# Editing a minibinder against 3-hydroxybutyryl-CoA dehydrogenase

Our target is the enzyme 3-hydroxybutyryl-CoA dehydrogenase from Bacteroidota. The site we are looking at is a largely hydrophobic beta strand, with neighboring helices and loops.

Here is the target sequence, which may be a single domain: MVLMLVVGMHFFNPPHLMKLVEVVSGKETAPEIAQTIFELTKKFGKHPVMAKDRPGFIVNRIGKLYHTEPIKILEEGIADAETIDALMEATGFKMGPFKLIDLIGVDANLNVTKSLYELMNHEEKFKPSVTQQKLVDEGKLGKKSGEGFYKY

And here is our starting minibinder, 69 residues long: DIEMDVFFVQKGDEMNVIVDSNSKDDVDKLGQDFEVIDSDEYGSTYLADFKGYTIVEAVELILERVNAM

The binder's first strand pairs with the target through backbone hydrogen bonds to target L5, V7, M9 and F11. Its second helix covers those side chains and reaches target I37, L40, T41 and F44.

Keep in mind that the structures and outcomes are all computational predictions, and nothing has been measured. Each trial edits the running best and is compared with it.

## 1. E3V

We begin with E3V, which is predicted to leave the stability of the complex about the same. On the binder's first strand, glutamate hydrogen-bonds to target H10, while valine lies against target F12. A hydrophobic contact may be compensating for the lost polar one. We keep the starting design.

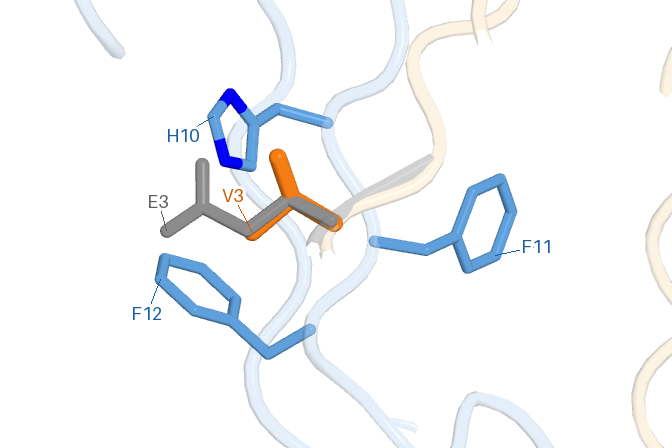
E3V beside target H10, F11 and F12, with the old side chain gray, the new one orange and target residues blue. Dashes in these pictures mark polar contacts in a single prediction; the text counts only contacts that most of the models share.

## 2. M69S

M69S makes no appreciable difference to predicted stability. The binder's last residue rests against target H16 as either methionine or serine, so a long hydrophobic side chain seems unnecessary there. The edit is not kept.

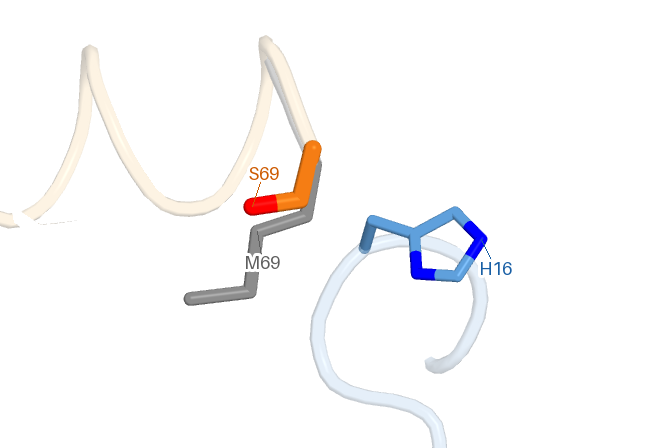
M69S next to target H16.

## 3. E3V/F7W/K11V

Together, E3V/F7W/K11V are predicted to stabilize the complex, and this becomes the running best. All lie on the first strand. Where F7 touched target F57, the larger tryptophan spreads across target V6, V7, G8, V24, D53 and I58. V3 gives up the hydrogen bond to target H10 and grazes target F11, while position 11 moves from target V2 to target K143.

The binder also shifts: its E14 forms a salt bridge with target K143, and its N16 and E35 reach target L103 and K94. The broad indole ring is a tempting explanation, especially as E3V alone was neutral, but we cannot separate it from the accompanying edits.

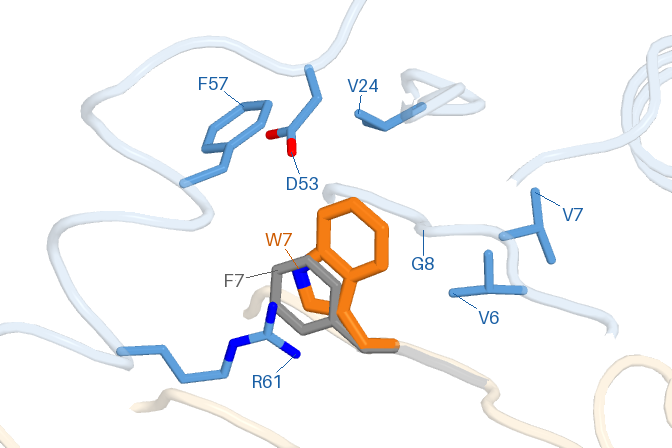
F7W among target V6, V7, G8, V24, D53, F57 and R61.

## 4. D33N/D38N/D40V

With D33N/D38N/D40V, predicted stability is essentially unchanged. These aspartates, in and just before the third strand, only skim the target. Afterward, N33 has no steady partner, N38 meets target Y66, and V40 brushes target I62 and L65. As a group, the charges appear dispensable, and the running best stays.

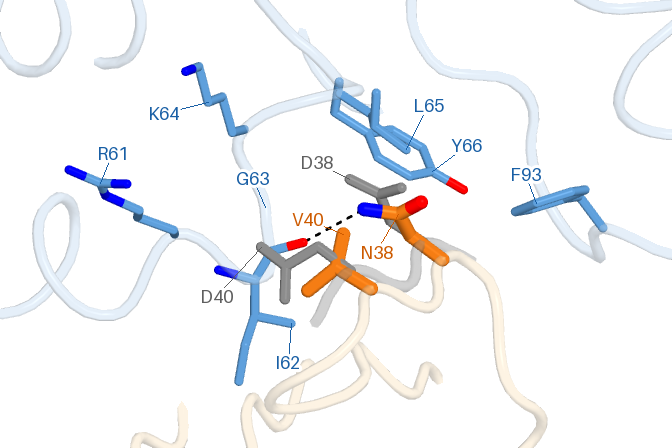
D38N/D40V near target R61 through Y66 and F93.

## 5. D20N

D20N also comes out neutral in the prediction and is set aside. Aspartate on the second strand lies against target R61, whereas the uncharged asparagine only grazes target I58. Having opposite charges together here apparently contributes little.

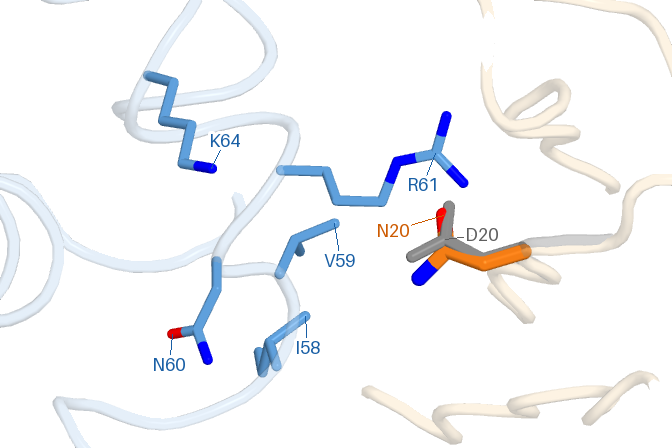
D20N with target I58, V59, N60, R61 and K64.

## 6. M69L

M69L is predicted to destabilize the complex, so methionine stays. Both side chains touch target P15 and H16. Elsewhere, binder M4 loses target F11 and W7 loses target D53, while I55 gains target I33. The branched leucine may nudge the interface, but the local contacts don't explain the result.

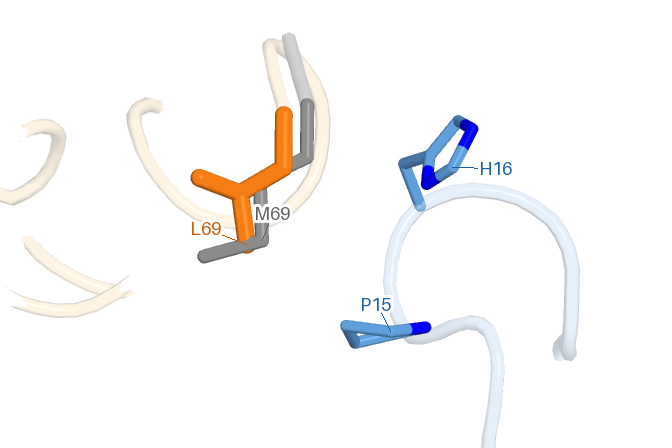
M69L beside target P15 and H16.

## 7. V11N

For V11N, the prediction is a less stable complex. Valine leans against target K143; asparagine instead touches target K144 and hydrogen-bonds to target D107, and W7 again loses target D53. A polar group must shed water to form an interface hydrogen bond, and this one may not repay that cost. We keep valine.

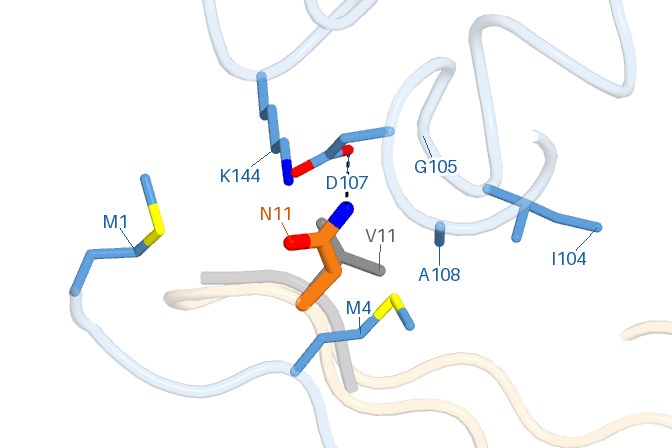
V11N among target residues including I104, D107, A108 and K144.

## 8. V36W

V36W leaves predicted stability about where it was. On the third strand, valine skims target G92, F93 and K94, while tryptophan settles against target F93. Meanwhile, binder V11 and E14 lose target K143, and L47 gains target L65. Gains and losses seem to cancel, and we move on without the edit.

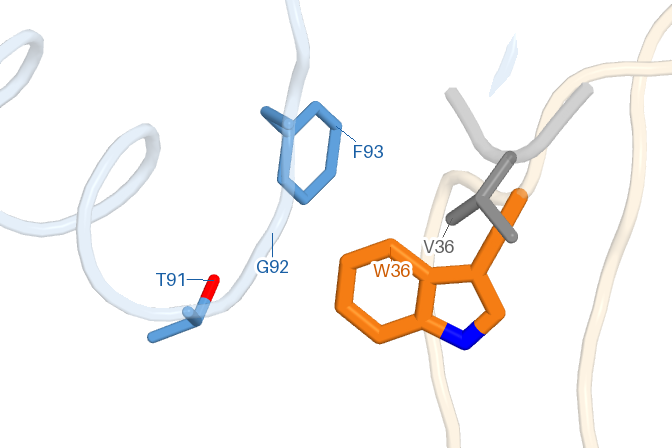
V36W beside target T91, G92 and F93.

## 9. Q10M

Q10M is predicted to destabilize the complex and is dropped. Either residue lies against target L5 and keeps the backbone hydrogen bond to it, so nothing local explains this. The cost may lie farther off, where binder I55 trades target L5 for I33, W7 loses target D53, and M69 loses target P15.

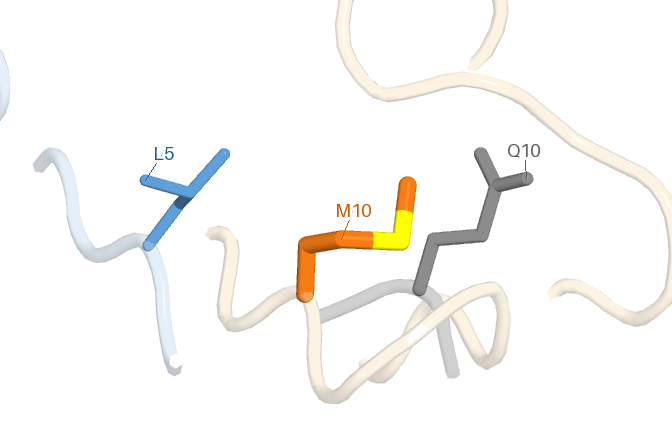
Q10M next to target L5.

## 10. D40W/D49Y/V59L

D40W/D49Y/V59L is predicted to destabilize the complex strongly. Neither new aromatic finds much to hold: W40 grazes target Y66 and Y49 has no steady partner, where the aspartates had brushed target K64 and K94. On the second helix, L59 meets target M9, I37 and L40, just as valine did.

But the binder shifts, and its G12 loses a backbone hydrogen bond to target L3. Added bulk may be disturbing the strand pairing, though we cannot tell which edit is responsible. None is kept.

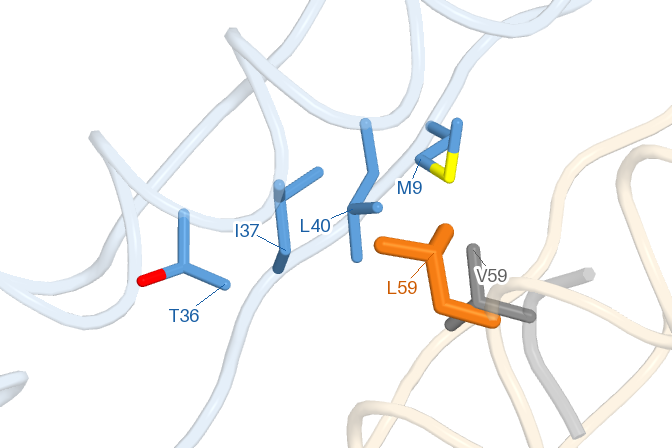
V59L among target M9, T36, I37 and L40.

## 11. M4F/V59I/L63V

The prediction for M4F/V59I/L63V is a large destabilization, so the running best stands. F4 keeps the backbone pairing with target F11 and adds target P15. On the helix, however, I59 retains target I37 but loses target M9 and L40. Shortening L63 to valine gives up target F11, L40 and T41.

Poorer coverage of this hydrophobic patch is a plausible cause, although no edit is isolated. Notice that a side chain can stay hydrophobic and still lose its fit.

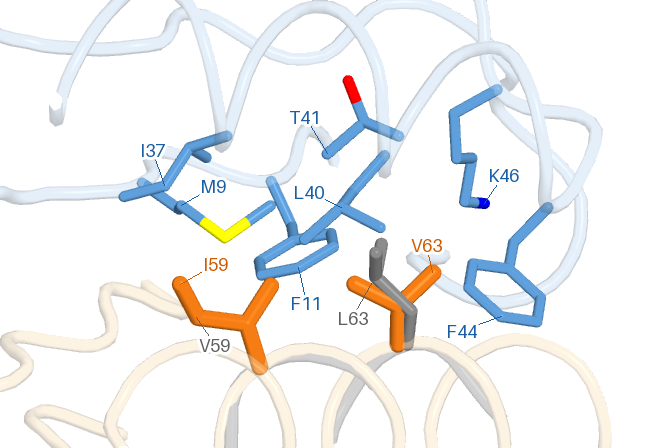
V59I/L63V with target M9, F11, I37, L40, T41, F44 and K46.

## 12. V11G/L47Y/V66S

V11G/L47Y/V66S sharply destabilizes the modelled complex and is discarded. G11 loses target K143, and glycine generally supports strands poorly. On the fourth strand, position 47 moves from target M95 to target L103 and I104. On the helix, S66 keeps target F11 and loses target P15, while hydrogen-bonding to target K46 and the backbone of target H16.

The binder moves, separating its W7 from target V6 and D53 and its G12 from target L3. The new hydrogen bonds apparently fall short of compensating, but we cannot blame any single edit.

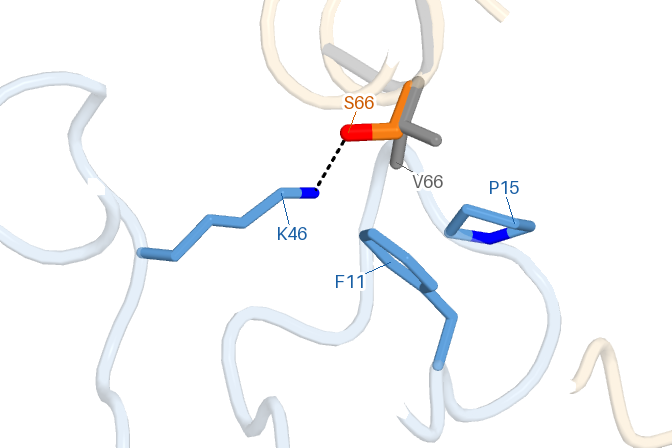
V66S beside target F11, P15 and K46.

## 13. N67E

N67E is predicted to destabilize the complex. Near the end of the second helix, asparagine hydrogen-bonds to the backbone of target F44; glutamate merely brushes target F44 and H16. An amide can donate a hydrogen bond to a backbone carbonyl and a carboxylate cannot, which probably accounts for the loss. Asparagine stays.

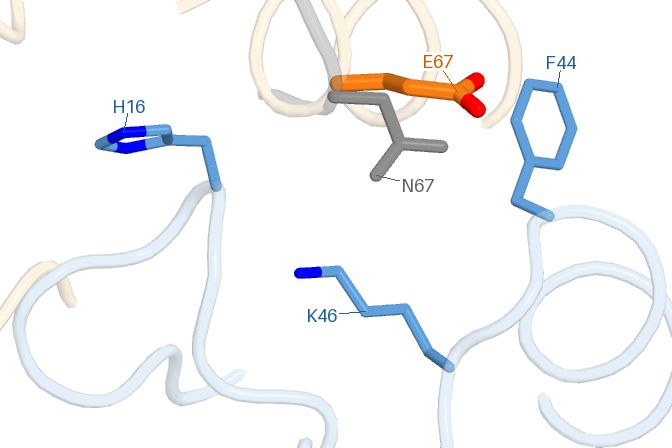
N67E with target H16, F44 and K46.

## 14. D5Y/F8Y/V11I

Predicted stability holds level with D5Y/F8Y/V11I, which we do not carry forward. Y5 stays on target H10, adding a hydrogen bond to it and reaching target F57. Y8 preserves phenylalanine's contacts with target V7 and M9, and I11 moves from target K143 to V112. Binder W7 loses target V6 and D53 here too, so be cautious about pinning earlier setbacks on those contacts alone.

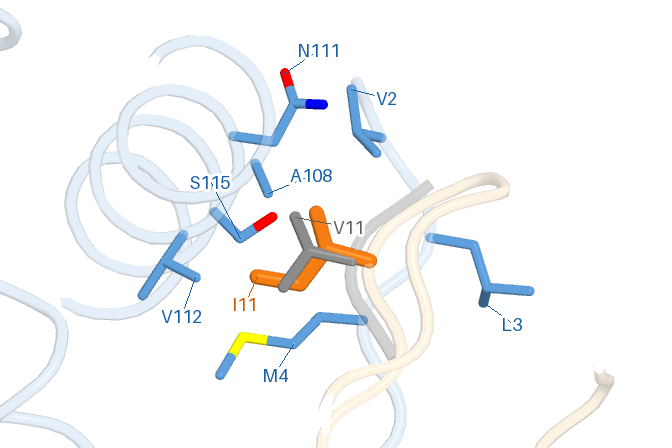
V11I among target V2, L3, M4, A108, N111, V112 and S115.

## 15. V6I/I55L/V66H

V6I/I55L/V66H is predicted neither to stabilize nor to destabilize the complex. I6 preserves the strand pairing, and L55 extends from target L5 to target V7 and I37. H66 keeps valine's contacts with target F11 and P15 and adds hydrogen bonds to target N13 and K46. Binder M4 and M69 lose target F11 and H16, respectively, perhaps offsetting those gains. The running best is unchanged.

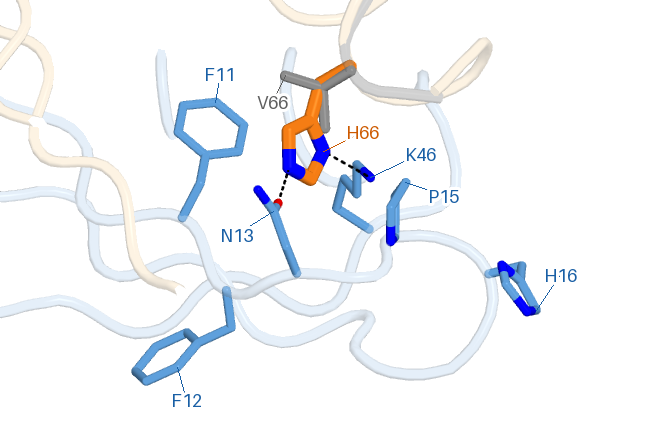
V66H among target F11, F12, N13, P15, H16 and K46.

## 16. D20R

D20R has little effect on predicted stability, and aspartate stays. Arginine still lies against target R61 and adds a hydrogen bond to its backbone. With negative, neutral and positive residues faring alike, charge seems unimportant at binder position 20.

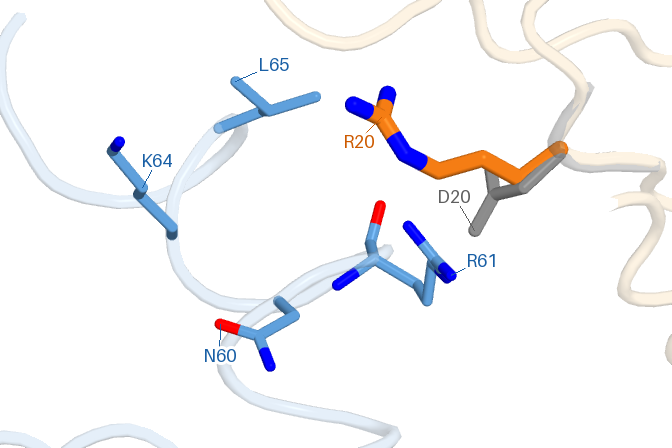
D20R near target N60, R61, K64 and L65.

## 17. S44R

S44R is predicted to stabilize the complex and becomes the running best. Yet neither serine nor arginine at this fourth-strand position has a steady partner on the target. Binder M4 gains target P15 elsewhere, so the effect may be indirect; the contacts offer no clear explanation.

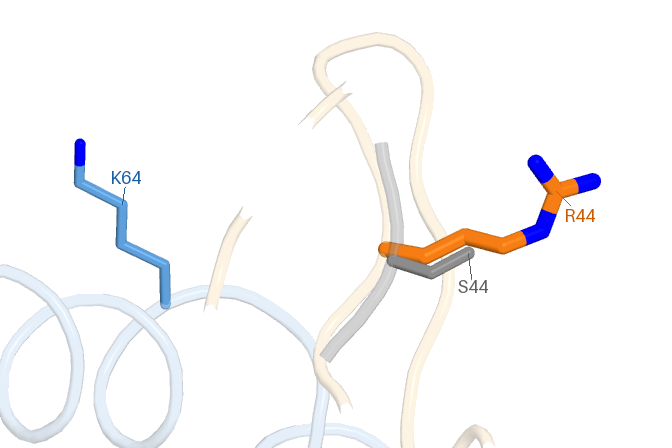
S44R shown with target K64.

## 18. V36L

With V36L, the complex is predicted to be less stable, and we keep valine. Leucine only skims target K94 and M95, as valine did target G92 through K94. Binder D40 gains a salt bridge to target K64, but binder V3, M4 and I37 lose target F11, P15 and K94, respectively. Tryptophan was tolerated here in the previous running best, so these wider changes seem a likelier cause than size.

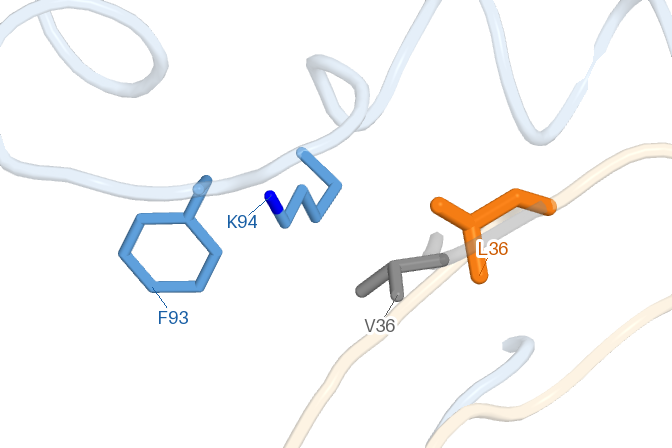
V36L beside target F93 and K94.

## What this target wants from a binder

The overall best design carries E3V/F7W/K11V/S44R and is predicted to form a far more stable complex than the starting design.

Here is its sequence: DIVMDVWFVQVGDEMNVIVDSNSKDDVDKLGQDFEVIDSDEYGRTYLADFKGYTIVEAVELILERVNAM

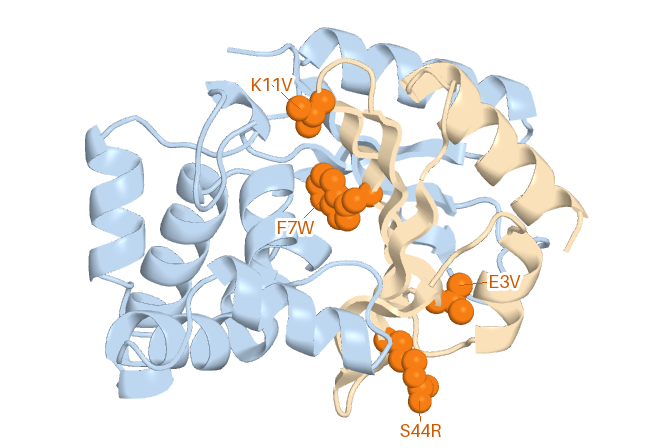
The final complex, with the target pale blue, the binder pale orange and the side chains of E3V/F7W/K11V/S44R as orange spheres.

So what do the predictions favor? First, they favor a binder strand paired along target L3 through N13, with Q10 retained and an aromatic at position 8 over target V7 and M9. The broad W7 and the small hydrophobic V3 and V11 are favored as a set.

Second, they favor a helix fitted to the patch around target M9, F11, I37, L40 and F44. Binder V59, L63 and V66 supply the hydrophobic surface, and N67 offers a hydrogen bond donor to the target backbone. Away from that helix, R44 helps for unclear reasons, while the charges at binder positions 20, 33, 38 and 40 seem to matter little.

The predictions advise against the single edits Q10M, V11N, V36L, N67E and M69L, and against combinations that loosen the strand pairing or uncover the hydrophobic patch. Extra hydrogen bonds alone are no assurance of a more stable predicted complex.